Side-chain swaps in a nanobody against RecX

The target was the regulatory protein RecX from Burkholderiales, a member of a family known for restraining the recombinase RecA. The site addressed by the binder, a nanobody, spanned helices and nearby loops, where charged side chains lay alongside leucines and a tryptophan.

Target sequence: MRAKCPRPAPSLKGRALRYLSRRDYSRAELTAKLKRDAQEGDNIEPILDALERDGWLSDSRFAESVVHRRASRFGAARIVGELKRHALHGDLLDDIGNQLRETEWERAKAVWQKKFQGHVAQSPAERAKQARFLAARGFSRAVVSRLVSGIDDEAGDE

Starting nanobody: QVQLQESGGGLVQPGGSLRLSCAASGFTISDYNMYWVRQAPEKGLEWVSTISRYGGFTYYKDSVKGRFTVSRDNAKNTLYLQMNSLKPEDAAQYYCATLSDEGGGLGYRGQGTQVTVSS

Backbone model:
């Protein structure tokens, strides 16, 4: 590897690799980043194609990074929504969505326990507060309703 | 200082196996996507494999898929490449690497380890 000298103006590919060195990006997000740097006549798509072919750019790795950052705090609907805004779709998105829904109860329970210390709501006002908090994080109505009603224990909360 | 040290290369017959190791110091490999790349004489660097920092998902160049397996041991801060069913076209200097925001390319890699496949 060559030693680094006074920094030349980076190519678009060099700028793309610099972004990718800090974190994974979706193809859509990296496209938007490079468009700000592109000059008239630049063609971003062949650069992104090469980066994907060569393994530097991956929507799958990006999706993994989003799930890793979000899943402990947010429900499937919010995470899937974020992925859709990055133009993820098809089998990748469906598989991630299914996996998130399969774990949603346990993840929501952890969030609820951290925020409310396992306190089952004792009044309609308290129940609405807890439900609003969990719904804002994207947990499904079924999961939220179950948590705030207190039916999550094997024997129930005695 | 950041250092990567590759090892485990050698001479094998076609169809043989090698296990490459990459010991890292000065940074925690689980915080980064880690890459195996290779370079045959008078050729550019070729991406071989990636292991994701998130959950260890693995990705491979098509020509090595099913034959090579990348893995890591976070406790030893070491990356591995298990290479099975080696072919003459796999002969190259192999490097582990990270991407870097300095200079717009591969930031850190070691000295490499030579893999030679000969009948």
């Amino acid at each position: 590897m060559r030693a680094k000298c006074p920094r030349p103006a980076p190519s678009l590919k060099g700028r793309a690799l610099r972004y990718l060195s800090r974190r994974d990006y979706s193809r859509a997000e990296l496209t938007a980043k490079l468009k700000r740097d592109a000059q008239e006549g630049d063609n971003i798509e062949p650069i992104l194609d090469a980066l994907e072919r060569d393994g530097w750019l991956s929507d799958s790795r990006f999706a993994e990074s989003v799930v890793h950052r979000r899943a402990s705090r947010f429900g499937a609907a919010r995470i899937v929504g974020e992925l859709k805004r990055h133009a993820l779709h098809g089998d990748l998105l469906d598989d991630i969505g299914n996996q998130l829904r399969e774990t949603e109860w346990e993840r929501a329970k952890a969030v609820w326990q951290k925020k409310f210390q396992g306190h089952v709501a004792q009044s309609p006002a308290e129940r609405a507060k807890q439900a609003r908090f969990l719904a804002a994080r994207g947990f499904s109505r079924a999961v939220v309703s179950r948590l705030v009603s207190g039916i999550d224990d094997e024997a129930g909360d005695e | 200082q950041v250092q990567l040290q590759e090892s485990g290369g050698g001479l094998v017959q076609p169809g043989g196996s090698l296990r490459l190791s990459c010991a890292a110091s000065g940074f925690t490999i689980s915080d980064y996507n880690m890459y195996w790349v290779r370079q045959a004489p008078e050729k550019g660097l070729e991406w071989v494999s990636t292991i994701s920092r998130y959950g260890g998902f693995t990705y491979y160049k098509d020509s090595v898929k099913g034959r090579f397996t990348v893995s890591r041991d976070n406790a030893k801060n070491t990356l591995y490449l298990q290479m099975n069913s080696l072919k003459p076209e796999d002969a190259a200097q192999y490097y582990c690497a990270t991407l870097s925001d300095e200079g717009g390319g591969l930031g850190y890699r070691g000295q490499g380890t030579q893999v030679t496949v000969s009948s």

Residues are numbered sequentially along each chain, not by an antibody scheme. All structures and effects on binding were computed, and none was tested experimentally.

In the starting model, the nanobody's CDR2 loop lay against target R61, E64, S65 and H68, while CDR1 reached target D24. Framework residues covered target D54, G55 and W56, and CDR3 met target R18, L20, S21, R22 and W56. Each mutant was made from the best design so far and compared with it.

1. T50W put a tryptophan in CDR2, where threonine had rested against target R61. The mutant ranked worse than the starting design. It could not be placed reliably on the target, perhaps because the large indole ring did not fit the space threonine had occupied.

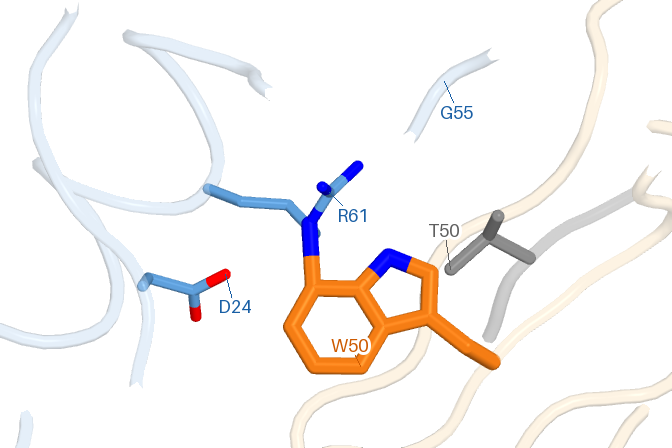
T50W beside target D24, G55 and R61, with the old side chain in gray, the new one in orange and target residues in blue. In every panel, a dashed line is a polar contact in that particular model; the discussion ignores those that don't recur across predictions.

2. F57W enlarged a CDR2 ring that lay against target E64. The swap was predicted to be neutral. Tryptophan touched the same glutamate and found no new partner, so its extra surface probably added little.

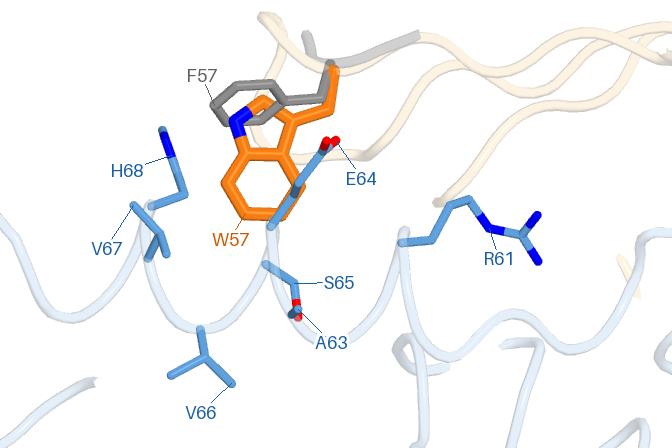
F57W near target R61, E64 and H68, with the old binder overlaid on the new pose.

3. E102Q removed the charge from a CDR3 residue that had no consistent contact with the target. The mutant ranked about the same. Its modeled position was uncertain, so the contacts could not explain the result.

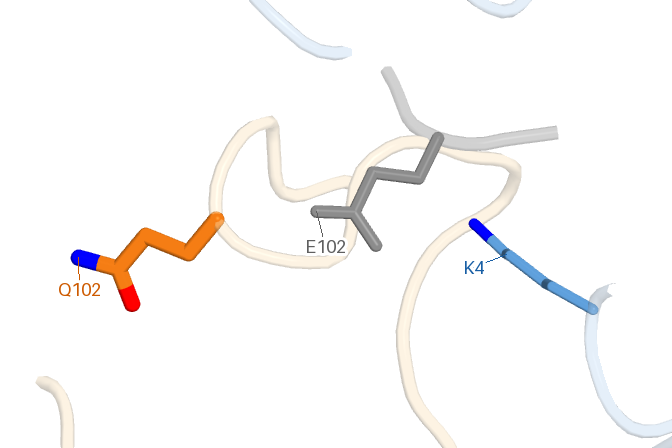
E102Q near target K4, with the mutant overlaid on the earlier design's pose.

4. D101S replaced a CDR3 aspartate that touched target R18 and formed a salt bridge with target R22. This was expected neither to help nor to hurt. Serine made no lasting contact, which suggested that the salt bridge contributed little, as is common for charge pairs exposed to water.

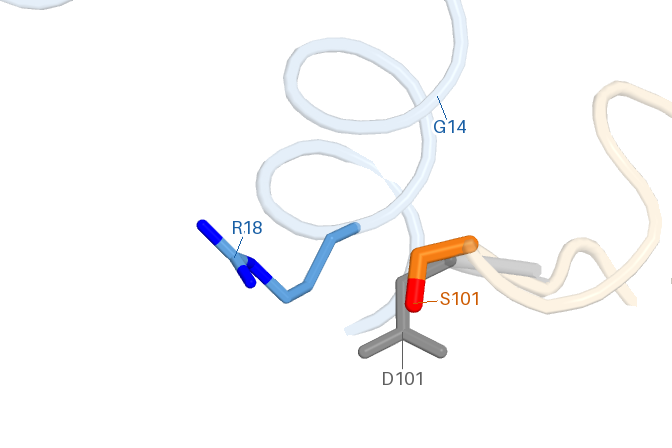
D101S near target G14 and R18, with the old binder overlaid on the new pose.

5. N33Y introduced an aromatic ring in CDR1, where asparagine had hydrogen-bonded to target D24. The swap was predicted to be deleterious. No dependable pose emerged, and tyrosine may have been too long to reproduce that close polar contact.

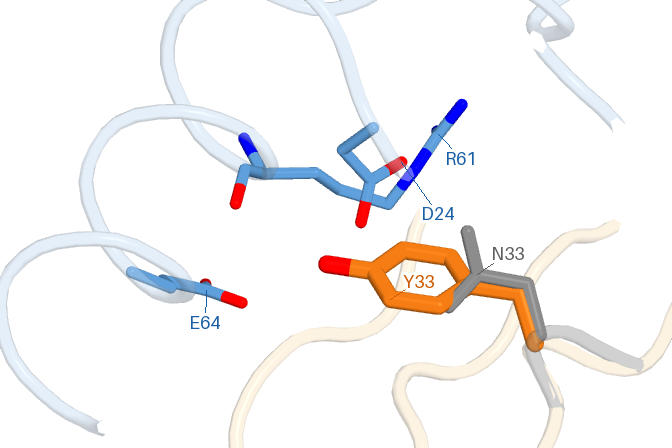
N33Y near target D24, R61 and E64, with the mutant placed on the earlier design's pose.

6. D101E lengthened the binder's acidic side chain that met target R18 and R22. The ranking was essentially unchanged. Glutamate still touched R18 but lacked the salt bridge, the nanobody shifted, and binder Y54 lost contact with target E64. As with serine, the bridge appeared dispensable.

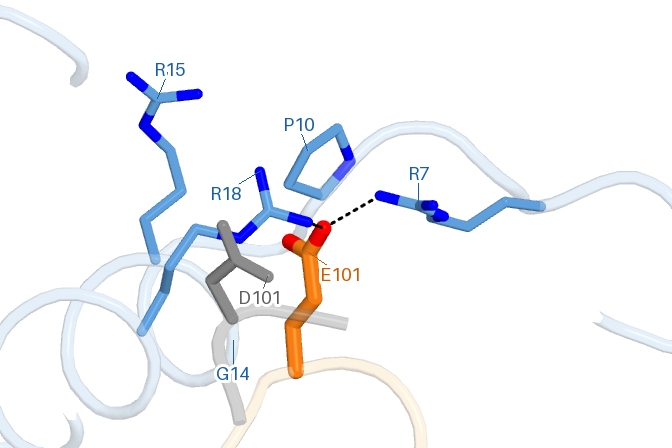
D101E near target R7, R15 and R18, with the old binder superimposed on the new pose.

7. N33R put a positive charge in place of the binder's hydrogen-bond partner for target D24. It ranked worse, and the model gave no trustworthy arrangement of the complex. Arginine can pair with aspartate, but opposite charges also need suitable spacing, which its long side chain probably missed here.

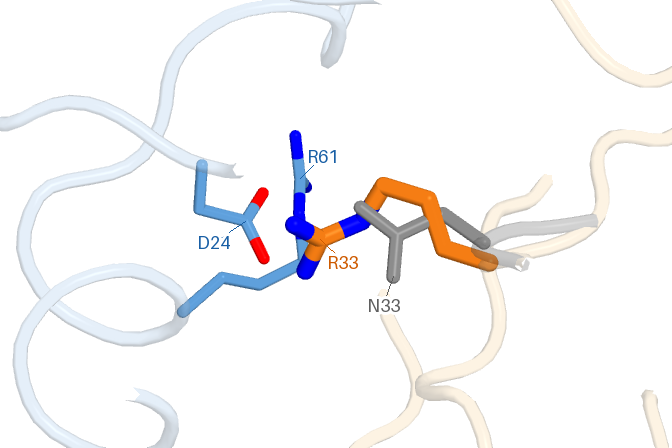
N33R near target D24 and R61, with the mutant overlaid on the earlier design's pose.

8. S52I exchanged a CDR2 serine, hydrogen-bonded to target E64, for a branched hydrophobic residue. The swap was expected to hurt. The resulting pose was unreliable, but isoleucine has no hydroxyl to offer a carboxylate and may also have crowded the loop.

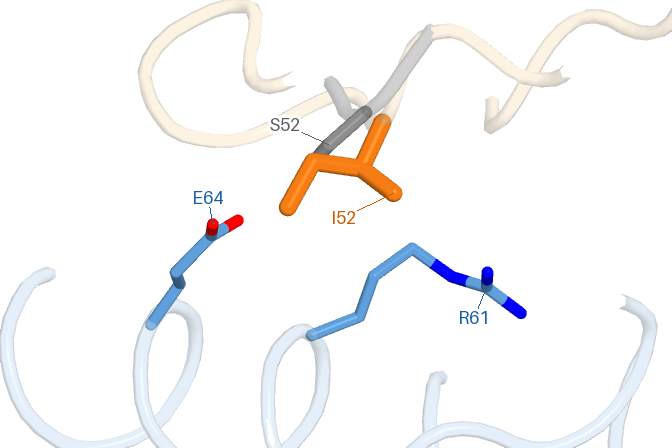
S52I near target R61 and E64, with the mutant placed on the earlier design's pose.

9. F57Y added a hydroxyl to the binder ring resting on target E64. This mutant ranked level with the starting design. The nanobody moved, yet tyrosine stayed against E64. All three aromatics tried here seemed to supply that contact about equally well.

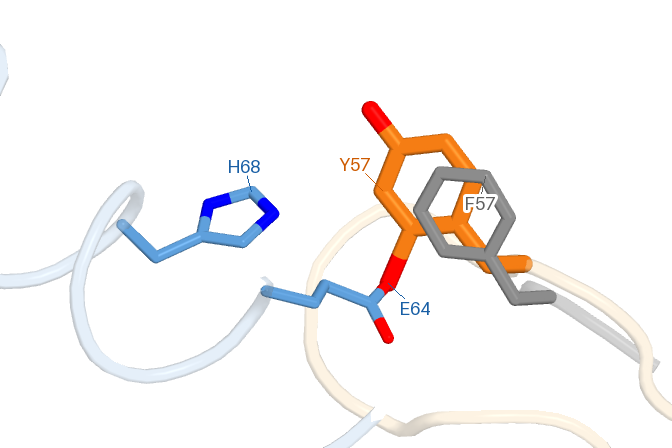
F57Y beside target E64 and H68.

10. Y59F took the hydroxyl from a CDR2 tyrosine that leaned on target R61 and hydrogen-bonded to target E64. The predicted effect was neutral. Phenylalanine gave up the hydrogen bond but lay against target S60 and R61, suggesting that the ring mattered more than the hydroxyl.

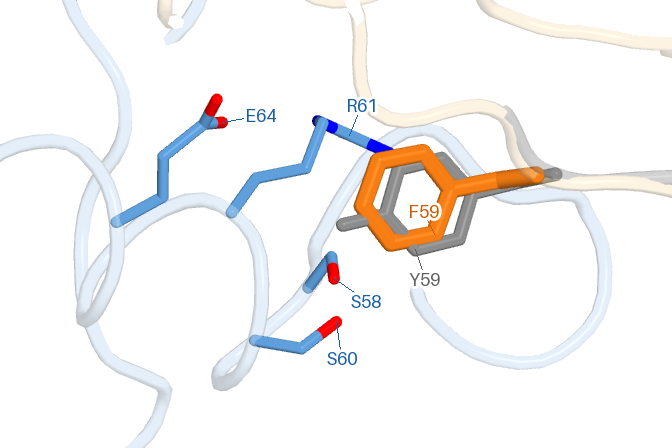
Y59F beside target S58, S60, R61 and E64.

11. N33S shortened the CDR1 side chain bonded to target D24 while keeping it polar. The mutant ranked worse and had no well-defined pose. Since a smaller residue fared poorly along with two larger ones, bulk alone was an unlikely explanation. Asparagine's particular reach and bonding geometry probably suited D24.

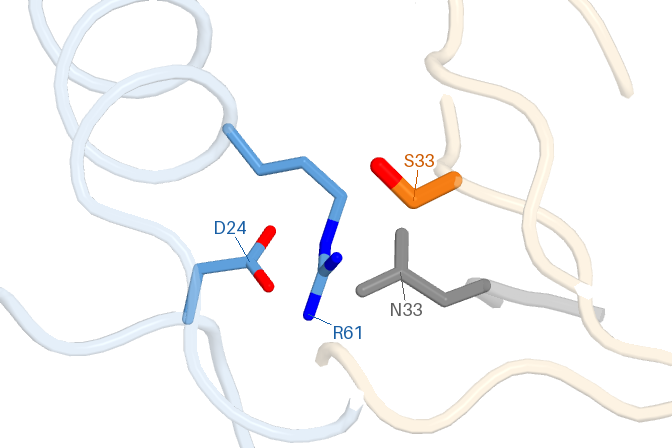
N33S beside target D24 and R61.

12. L106G removed a CDR3 side chain that lay against target W56. The swap was predicted to be neutral. The nanobody shifted, and glycine only grazed target R7. Leucine may have been expendable because binder Y35 and W47 also covered W56 in the starting model.

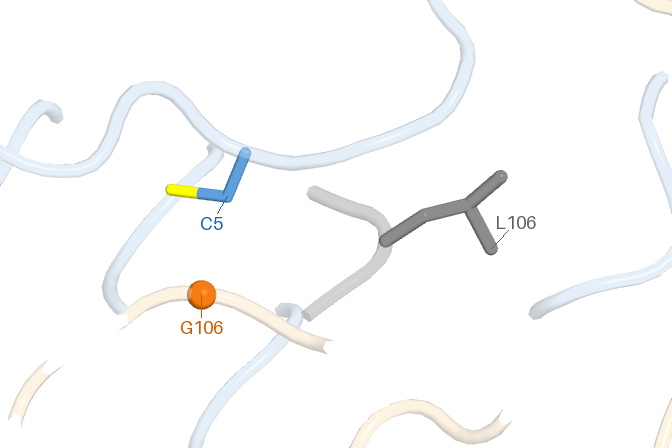
L106G near target C5, with the old binder overlaid on the new pose.

13. L99V shortened a CDR3 leucine nestled among target L20, S21 and W56. It was expected to hurt, so the starting nanobody remained the best design so far. The mutant's placement was uncertain. Valine branches closer to the backbone and may not have reached this largely hydrophobic patch.

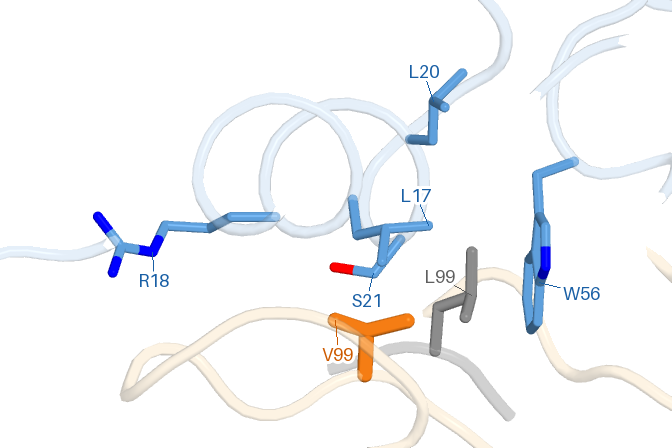
L99V among target L17, R18, L20, S21 and W56.

14. S100P placed proline in CDR3, where serine had only brushed target S21. The mutant ranked better and became the best design so far. The backbone of P100 hydrogen-bonded to S21, and binder E102 gained a salt bridge with target R22. Proline restricts backbone rotation, so it may have held the loop in a shape suited to these contacts. S100P was carried forward.

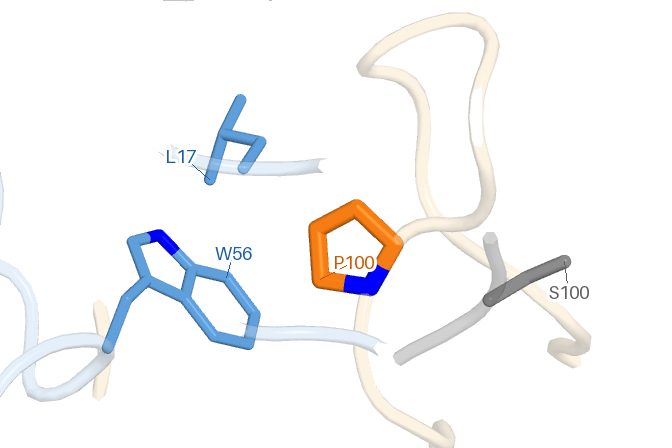
S100P near target L17 and W56, with the old binder superimposed on the new pose.

15. G55D added an acidic side chain to a CDR2 glycine whose backbone hydrogen-bonded to target E64. It ranked far worse than the S100P design. No reliable complex was obtained, though repulsion between the new aspartate and E64 was a plausible cause.

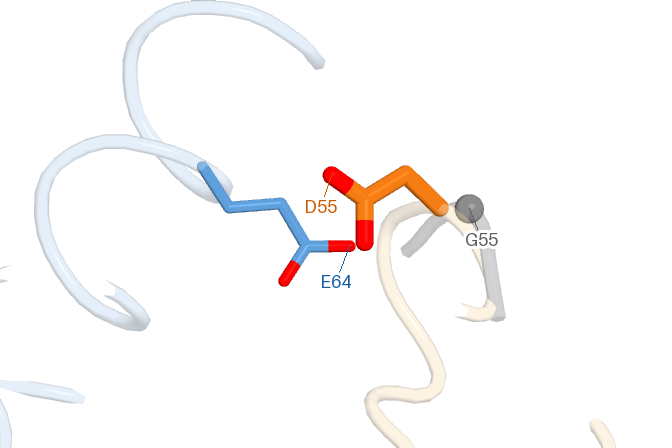
Binder G55D near target E64, with the mutant overlaid on the earlier design's pose.

16. G55L gave a hydrophobic side chain to the same binder glycine, which met target E64 through its backbone. This mutant ranked far better and, carrying S100P+G55L, became the best design so far. Leucine kept the backbone bond and settled against target E64 and H68. Binder S52 and Y54 gained contact with target R61, and the backbone of binder G56 bonded to E64, although binder E102 lost its salt bridge to target R22. Leucine probably helped seat CDR2 along the helix, which suggested that aspartate's problem had been charge more than size.

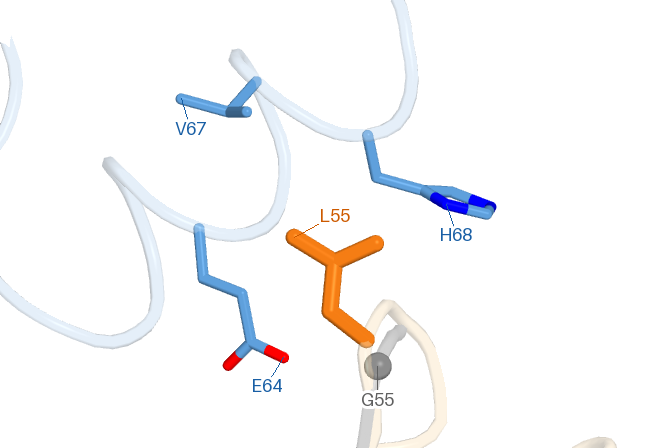
Binder G55L beside target E64, V67 and H68.

17. Y54R replaced a CDR2 tyrosine that hydrogen-bonded to target D24 and lay against target D24, R61, E64, S65 and H68. The swap was predicted to be strongly deleterious and was not kept. The pose became uncertain. Arginine probably could not reproduce the ring's broad fit, and its charge may have been unwelcome beside R61.

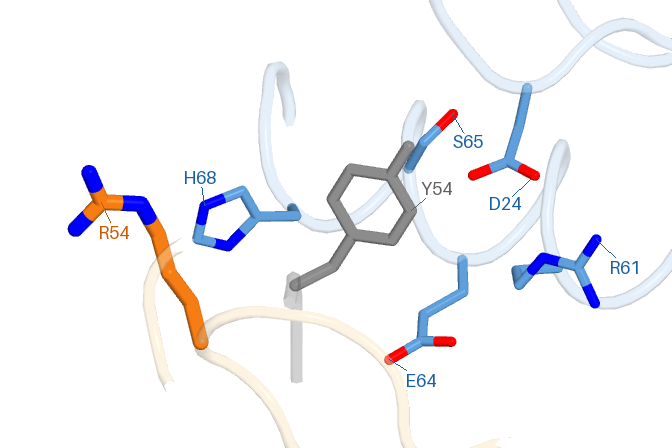
Y54R among target D24, R61, E64, S65 and H68, with the mutant placed on the earlier design's pose.

18. Y59L substituted leucine for the binder tyrosine that now touched target S60 and R61 and hydrogen-bonded to target E64. The mutant ranked far worse. Leucine made only glancing contact with target S58 and R61, while binder Y54 lost its hydrogen bond to target D24 and its packing against D24 and R61. Phenylalanine had been tolerated here in the starting design, so the likelier cause was loss of the flat ring, which may also have kept the rest of CDR2 in position.

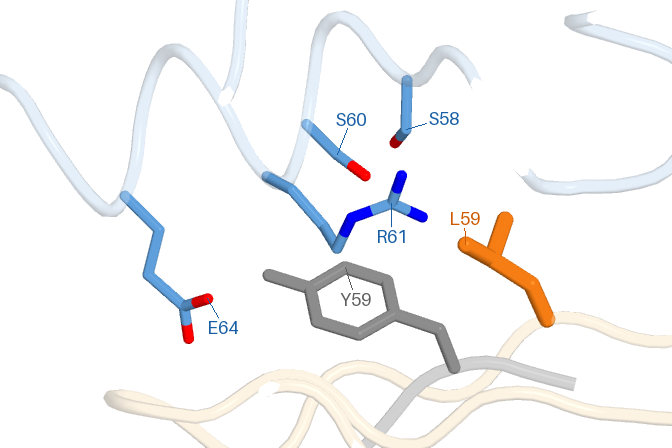
Y59L beside target S58, S60, R61 and E64.

The best design overall was S100P+G55L, which ranked far better than the starting nanobody and had a confidently predicted interface.

Final nanobody: QVQLQESGGGLVQPGGSLRLSCAASGFTISDYNMYWVRQAPEKGLEWVSTISRYLGFTYYKDSVKGRFTVSRDNAKNTLYLQMNSLKPEDAAQYYCATLPDEGGGLGYRGQGTQVTVSS

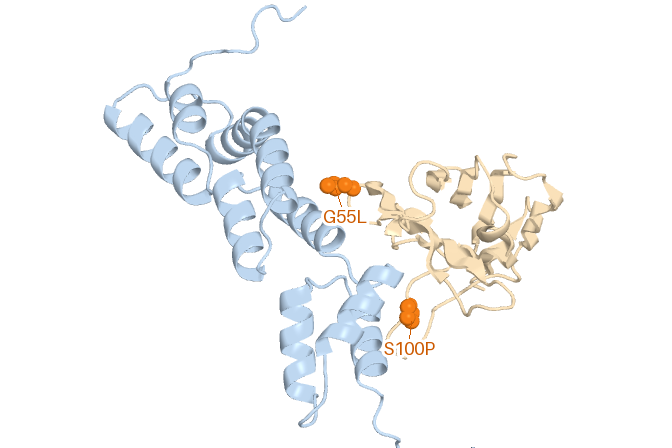
The whole final complex, with the target in pale blue, the binder in pale orange and the side chains introduced by S100P+G55L as orange spheres.

For this target, the predictions favored a CDR2 fitted closely to the helix bearing target R61, E64 and H68. Target E64 was the hub, accepting hydrogen bonds from binder S52 and Y59 and from the backbone of binder residues 55 to 57. Around it, the preferred binder residues were a small hydrogen-bond donor at 52, tyrosine at 54, hydrophobic leucine at 55 and an aromatic ring at 59, while any of the aromatics tried served at 57. In CDR1, asparagine at 33 was the preferred partner for target D24. Framework Y35 and W47 covered target D54 to W56 but were never varied.

In CDR3, the predictions favored leucine over valine at 99 and proline over serine at 100. Neither was among the final model's steady contacts, so their value may lie partly in shaping the loop. Binder positions 101, 102 and 106 tolerated the swaps tried. The binder changes to avoid, by these predictions, were an acid at 55, arginine at 54 and loss of the ring at 59 above all, followed by great bulk at 50, a branched hydrophobic residue at 52, valine at 99 and any of the tested replacements for N33.